# Redesigning an antibody against a stress-response A/B barrel protein

The target is a stress-response A/B barrel domain-containing protein from a Nitrospirota bacterium.

Target sequence (residues written without a prefix): MIRHIVLFKLKPNITKQEVEGLTKGLNGLKESIKQVRALTVEMDVGGTPSSCDLALDALFDNMADVKTYSESPAHIEIVKMVERLCESRMKIDYQIKDASL

Starting antibody Fv (heavy chain H: and light chain L:, each numbered sequentially): VH: DVQLQESGPSLVKPSQTLSLTCSVTGDLVSTYSWSWIRKFPGNRLEYMGYVDFDGYTLYNPSLKSRISITRDTSKNQYYLDLNSVTTEDTATYYCANNLLEYWGQGTLVTVSA VL: DIVLTQSPATLSVTPGNSVSLSCRASQSVDDKLHWYQQKSHESPRLLIKFISTLDSGIPSRFSGSGSGTDFTLSINSVETEDFGMYFCQQSLNEQETFGGGTKLEIK

The two are predicted to dock like this:
Amino acid sequence: MIRHIVLFKLKPNITKQEVEGLTKGLNGLKESIKQVRALTVEMDVGGTPSSCDLALDALFDNMADVKTYSESPAHIEIVKMVERLCESRMKIDYQIKDASL
Amino acid sequence: DVQLQESGPSLVKPSQTLSLTCSVTGDLVSTYSWSWIRKFPGNRLEYMGYVDFDGYTLYNPSLKSRISITRDTSKNQYYLDLNSVTTEDTATYYCANNLLEYWGQGTLVTVSA
Amino acid sequence: DIVLTQSPATLSVTPGNSVSLSCRASQSVDDKLHWYQQKSHESPRLLIKFISTLDSGIPSRFSGSGSGTDFTLSINSVETEDFGMYFCQQSLNEQETFGGGTKLEIK
Repeated sequence: MIRHIVLFKLKPNITKQEVEGLTKGLNGLKESIKQVRALTVEMDVGGTPSSCDLALDALFDNMADVKTYSESPAHIEIVKMVERLCESRMKIDYQIKDASL
Repeated sequence: DVQLQESGPSLVKPSQTLSLTCSVTGDLVSTYSWSWIRKFPGNRLEYMGYVDFDGYTLYNPSLKSRISITRDTSKNQYYLDLNSVTTEDTATYYCANNLLEYWGQGTLVTVSA
Repeated sequence: DIVLTQSPATLSVTPGNSVSLSCRASQSVDDKLHWYQQKSHESPRLLIKFISTLDSGIPSRFSGSGSGTDFTLSINSVETEDFGMYFCQQSLNEQETFGGGTKLEIK
């Protein structure tokens, strides 16, 4: 299985409504894209200079499914919102033996 | 203060590959998705495609057998290759971010024998 | 393939008067409809995003309205710097398209 983690930093001056729209949109990907085995989106609570603002944590069977997910219409739509609202993101995809959360 | 600038040949012969470079300053090519657009004589705009922040591409179906969009994050550049050009590919070519907020100045490419 | 049809193709106006430019989509584009201005020898400039949101630095005499398939760009009290081409663009999913444009020219 592949664990897919994305950390986002928000742009300055975005509204609470815009953040809620982004988190709702990201969470909705698990309903729209069958390759997604599990997906959660959570806000940072640490608030340190090295902290991001929110994280997406998802599980896929393999990297081919990550590619299919990335090319899906629902993902294309959310990426446009991410690029509008986020100043940066970082991601990691790594192999896990079992679906441990 | 994102700036984009196209560079490449202004004249390409039919059947050759049209190759353009977009140089980006003020943002990182690796952080966002980046697009190519062209404007034909007669003011028709055509969205050609993009390369996303992960290097995945999406192409206009009318071009997908001929187009390649690539990037070099170490040079902060991305590229257009359009294969097997004809005189119908004569246009002004623009690079832009994928949200189409920031555009290059445009470069006219003429396809002629 | 979503076709955007702009009308009129050319609109002649005396500065100080107001105009409306039409963009009709062949199918619903939700709120993913944007407007661009292109003056001679310049690159396209984003005016309005998501039907009605002015881009930063765009004068308030520009406004957008509409929904679904029918969209309007309005310019209240046209100024001499407003003459040029106007394009609508839709960004729904992966199949982005532009309208054929409306030329705004001095009467």

All structures and binding outcomes here are predictions from modeled interfaces, not measurements.

## H:F53Y

H:F53Y caused a large predicted loss. In CDR-H2, the phenylalanine had rested against the target's V79 and R89, whereas the tyrosine variant could not be placed reliably. The added hydroxyl may have been too bulky or polar for this spot.

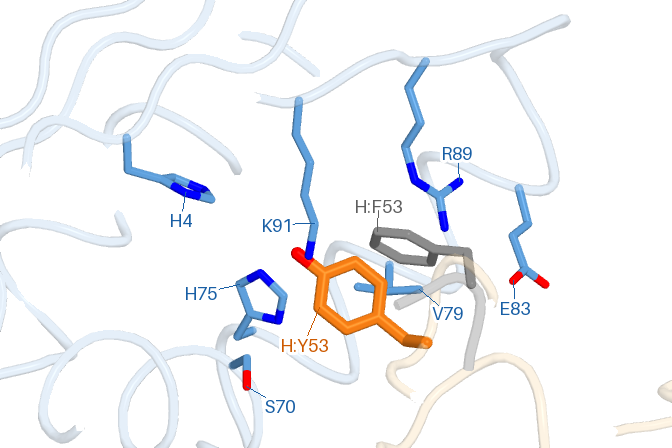
H:F53Y near target residues V79, E83 and R89, with the old side chain gray, the new one orange and the target blue. These views use one predicted model apiece and draw its polar contacts as dashes; some don't hold up in repeat predictions, and the text doesn't count them.

## H:N98L, H:L99A and L:E94M

Predicted binding improved with H:N98L, H:L99A and L:E94M. In CDR-H3, H:N98 had only grazed E83, while leucine packed against V79 and K80. H:L99 had covered K80, E83 and R84; alanine kept just K80. In CDR-L3, methionine replaced a glutamate's faint contact with P73 and I76 by packing along E71, S72 and P73.

Elsewhere, H:Y56 lost K67, L:F50 lost R84, and the L:S91 backbone lost its hydrogen bond to K80. Better nonpolar coverage of the helical surface plausibly outweighed this, though no single change can be credited. All three entered the baseline.

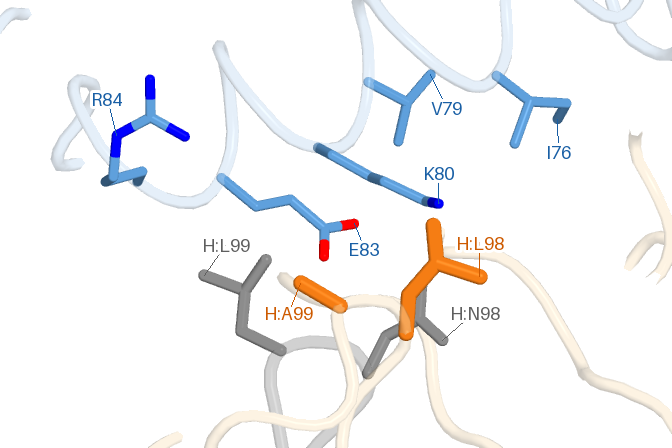
H:N98L and H:L99A beside target residues V79, K80, E83 and R84.

## H:Y32L, H:S33N and H:Y50R

Combining H:Y32L, H:S33N and H:Y50R sharply reduced predicted binding and left no dependable pose. In CDR-H1, H:Y32 had packed against E83, and H:S33 had hydrogen-bonded to it through both backbone and side chain. H:Y50 had leaned on I76, a nonpolar partner probably ill suited to arginine.

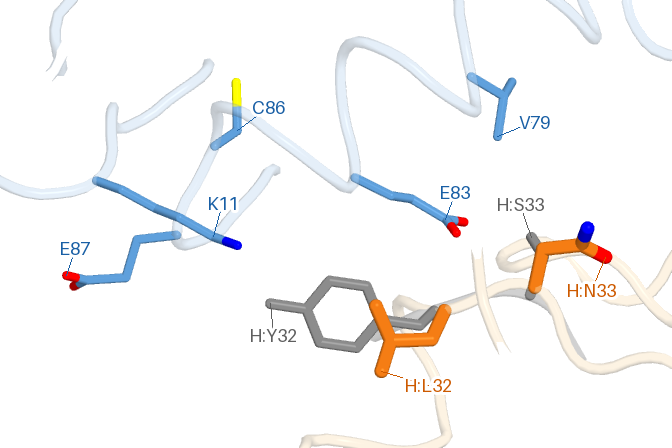
H:Y32L and H:S33N overlaid on the baseline pose, near target residues V79, E83 and E87.

## L:S91T

With L:S91T, predicted binding was essentially unchanged. The CDR-L3 serine had brushed E77 and K80, and threonine formed a hydrogen bond to E77. Such a bond may add little when it merely replaces one to water. Serine stayed.

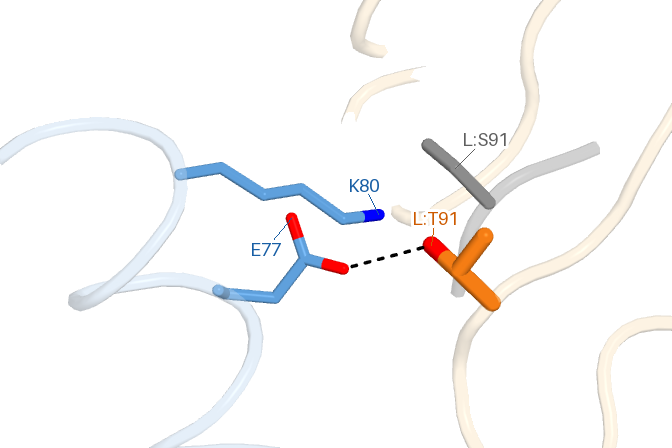
L:S91T beside target residues E77 and K80.

## H:Y32T

H:Y32T was expected to reduce affinity greatly. Tyrosine had lain against E83, but threonine hardly reached it, suggesting that this position needed a longer side chain.

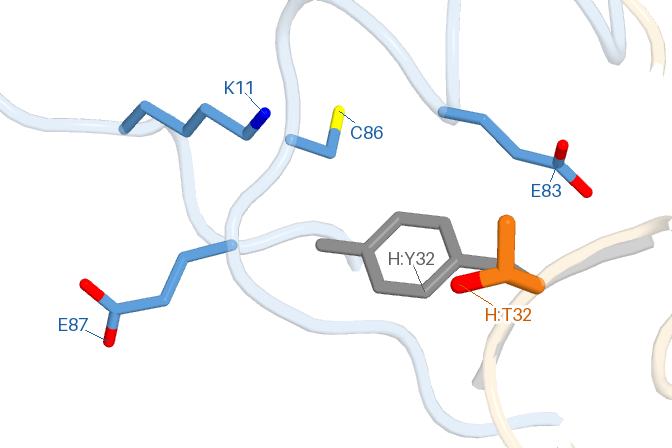
H:Y32T near target residues K11, E83 and E87.

## H:F53M, L:L92K and L:E96F

A steep predicted loss followed H:F53M, L:L92K and L:E96F, and the binding mode became uncertain. The changes removed the ring against V79 and R89, placed a charge where leucine had skimmed P73, and eliminated the CDR-L3 glutamate's salt bridge with K80. Any of these could have contributed.

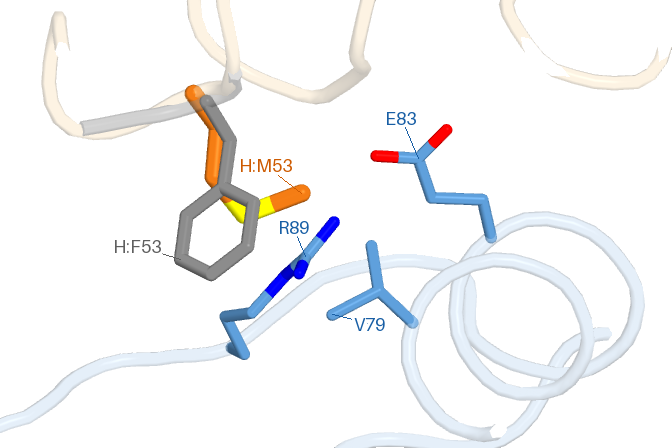
H:F53M superimposed on the baseline pose, with target residues V79, E83 and R89.

## L:S91D and L:M94Y

L:S91D with L:M94Y lowered predicted binding substantially. Unlike the lightly touching serine, aspartate formed a salt bridge with K80, but it also sat near the like-charged E77. Tyrosine packed against I76 and K80, abandoning methionine's stretch from E71 to P73, and H:A99 lost its contact with K80. Repulsion and rearranged packing may have cost more than the salt bridge returned.

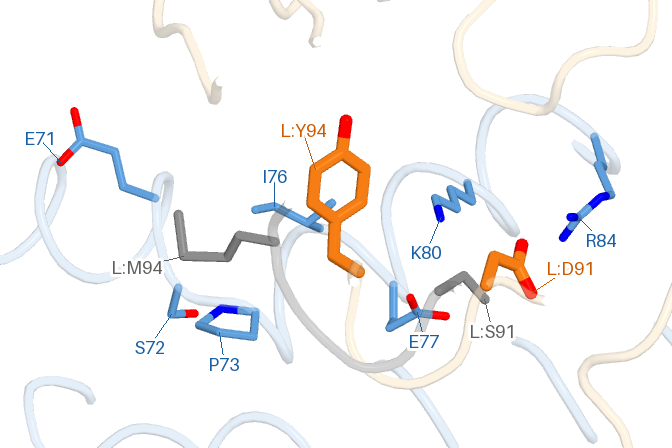
L:S91D and L:M94Y among target residues P73, I76, E77 and K80.

## H:Y32K, H:D54Q and H:A99Y

Predicted binding fell far below the baseline with H:Y32K, H:D54Q and H:A99Y. No convincing pose emerged to show what lysine did in place of tyrosine at E83. Neutral glutamine could not reproduce the salt bridge from H:D54, in CDR-H2, to K91, and tyrosine may have crowded the spot where alanine had met K80.

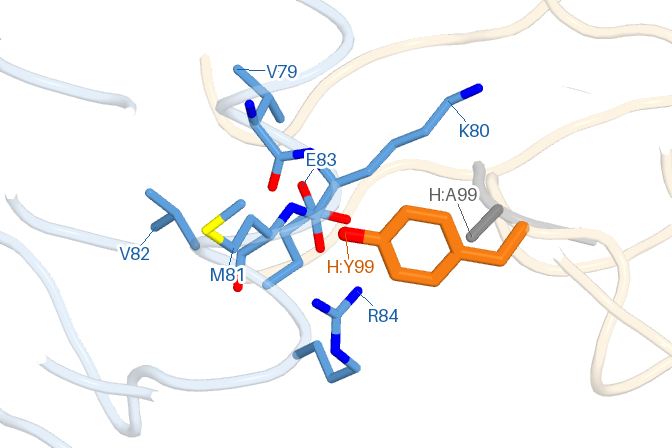
H:A99Y laid onto the baseline pose, beside target residues K80, E83 and R84.

## H:S33G and H:Y50T

Pairing H:S33G with H:Y50T produced a large predicted loss, with no trustworthy placement on the target. Glycine lacked the hydroxyl that had bonded to E83, and threonine offered less reach than the tyrosine that had packed on I76. Either loss could have loosened the fit.

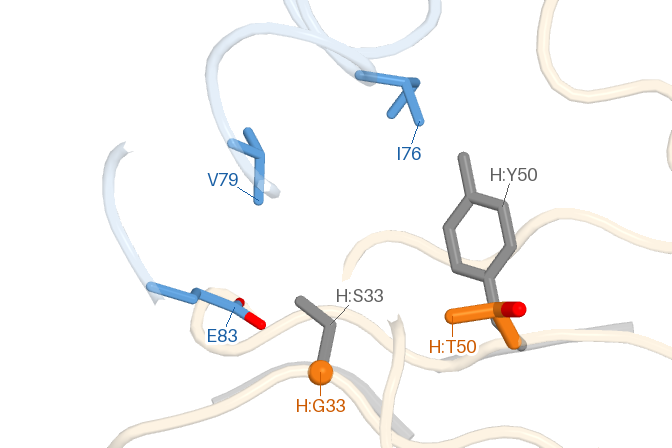
H:S33G and H:Y50T overlaid on the baseline pose, with target residues I76, V79 and E83.

## H:Y32H and H:E101Y

H:Y32H and H:E101Y together were expected to weaken affinity severely. A smaller, more polar ring replaced the tyrosine against E83, while CDR-H3 lost a glutamate that had only grazed R84. Without a reliable pose, the contacts could not explain the drop.

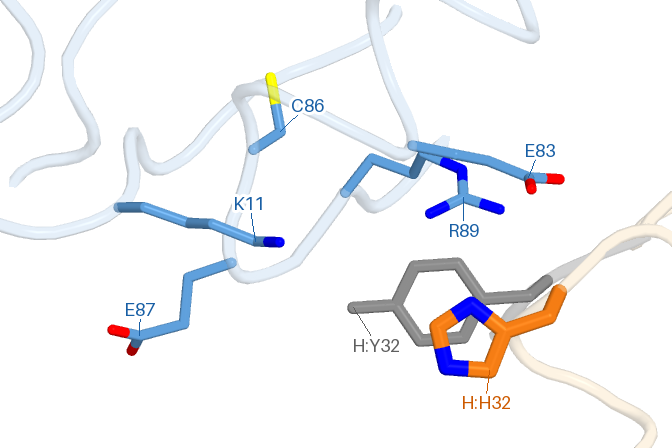
H:Y32H near target residues E83, E87 and R89.

## H:Y50I and H:F53I

Predicted binding was much reduced by H:Y50I and H:F53I, and the complex could not be modeled with assurance. The original rings had covered I76, V79 and R89. Isoleucine is nonpolar but shorter and branched near the backbone, so shape probably mattered at one or both positions.

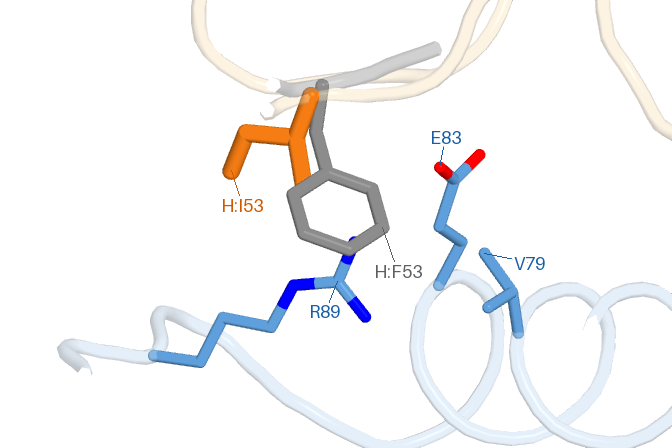
H:F53I beside target residues V79, E83 and R89.

## H:Y32K and H:Y56F

H:Y32K with H:Y56F gave a predicted gain, and both joined the baseline. Lysine packed against E83 as tyrosine had. Its long stem may have supplied the reach that threonine lacked, and its charge could suit the acidic neighbor, although no salt bridge appeared. In CDR-H2, H:Y56 had had no consistent target contact, and phenylalanine just brushed K67.

These modest differences did not reveal which change helped. They did suggest that lysine alone had not caused the earlier loss alongside H:D54Q and H:A99Y.

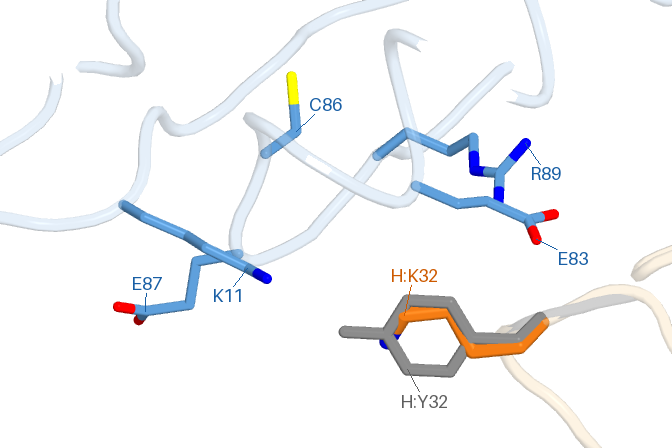
H:Y32K near target residues K11, E83 and E87.

## L:S91K and L:L92M

L:S91K plus L:L92M brought a major predicted loss and an unresolved pose. In the current baseline, L:S91 hydrogen-bonded to E77, while L:L92 lightly touched P73. Lysine might have complemented E77, but it could also have crowded the site or repelled K80. Methionine's share was unknown.

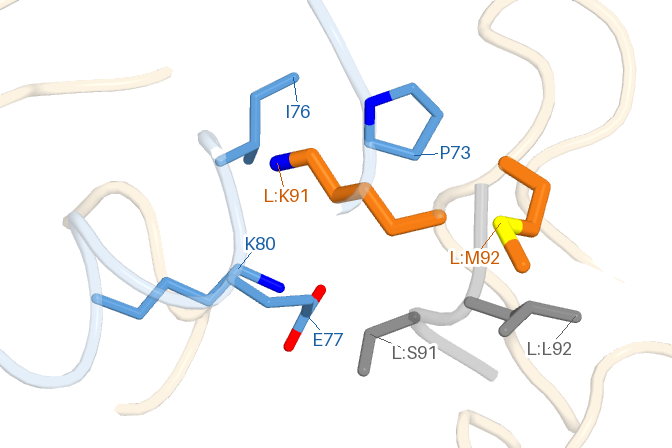
L:S91K and L:L92M with target residues P73, E77 and K80.

## L:N93G

L:N93G was expected to enhance affinity, and it was carried forward. At this stage the asparagine only skimmed P73, and glycine did the same, so the contacts did not explain the gain. Glycine's backbone freedom may have let CDR-L3 settle more comfortably.

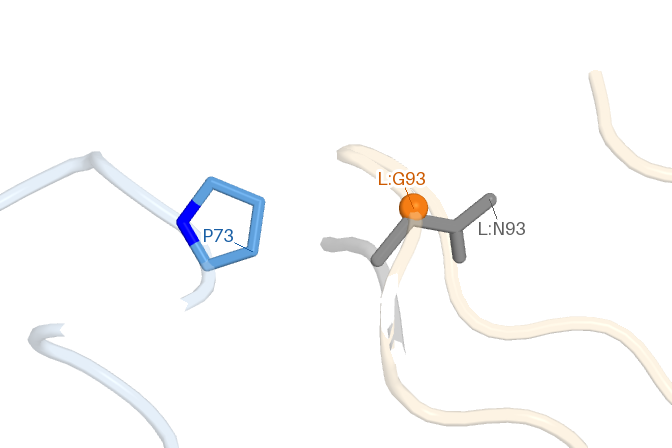
L:N93G beside target residue P73.

## H:D54Y, H:L98K and H:A99D

With H:D54Y, H:L98K and H:A99D, predicted binding dropped steeply and no credible pose remained. Tyrosine removed the charge paired with K91. The other changes put charges where leucine had packed against I76, V79 and K80, and alanine against K80. Burying them there would probably have been costly.

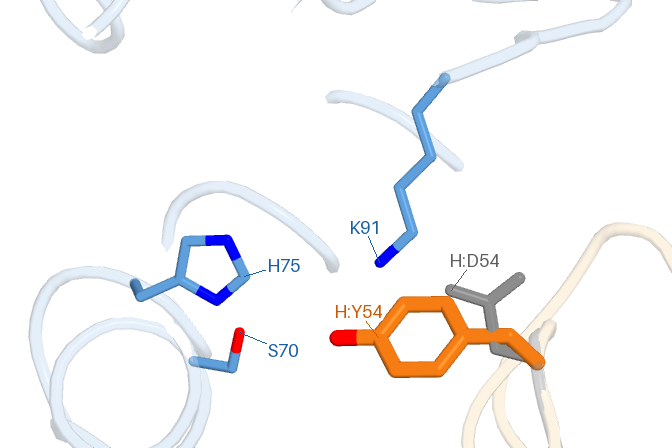
H:D54Y superimposed on the baseline pose, near target residues S70, H75 and K91.

## The resulting design

The best design carried H:Y32K, H:Y56F, H:N98L, H:L99A, L:N93G and L:E94M. Its predicted binding was far better than the starting antibody's, though the modeled interface was only moderately certain.

Final sequence: VH: DVQLQESGPSLVKPSQTLSLTCSVTGDLVSTKSWSWIRKFPGNRLEYMGYVDFDGFTLYNPSLKSRISITRDTSKNQYYLDLNSVTTEDTATYYCANLALEYWGQGTLVTVSA VL: DIVLTQSPATLSVTPGNSVSLSCRASQSVDDKLHWYQQKSHESPRLLIKFISTLDSGIPSRFSGSGSGTDFTLSINSVETEDFGMYFCQQSLGMQETFGGGTKLEIK

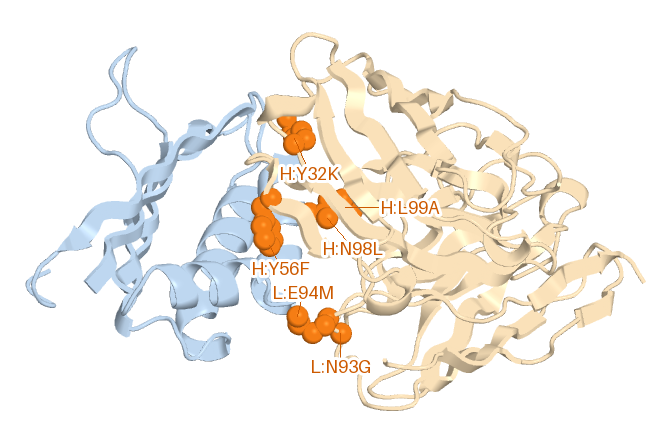
The final complex, with the target pale blue, the antibody pale orange and the changed side chains as orange spheres.

## What this target wants from a binder

The predictions favored nonpolar coverage of the target's helical face: H:L98 against I76, V79 and K80, a small H:A99 against K80, and L:M94 against P73. They also favored keeping H:Y50 on I76 and H:F53 on V79 and R89. Even adding a hydroxyl to H:F53 was heavily penalized.

Around that patch, the favored design held E83 with the small hydrogen-bonding H:S33 and a long side chain at H:32, where tyrosine and lysine both fitted. The H:T31 backbone bonded to R89, and the acidic H:D54 and L:E96 paired with K91 and K80. Near E77, which L:K32 packed against, the models preferred a small neutral hydroxyl at L:91, with glycine further along at L:93.

The predictions argued against shortening H:32 to threonine, replacing the rings at H:50 and H:53, removing the salt bridges, or putting charge at L:91, H:98 or H:99. Most of these warnings came from combined changes, so they are less certain for any one position. Like charges also remained close in the final model, L:E96 to E77 and the framework residue L:K49 to R84, but no variant isolated their cost.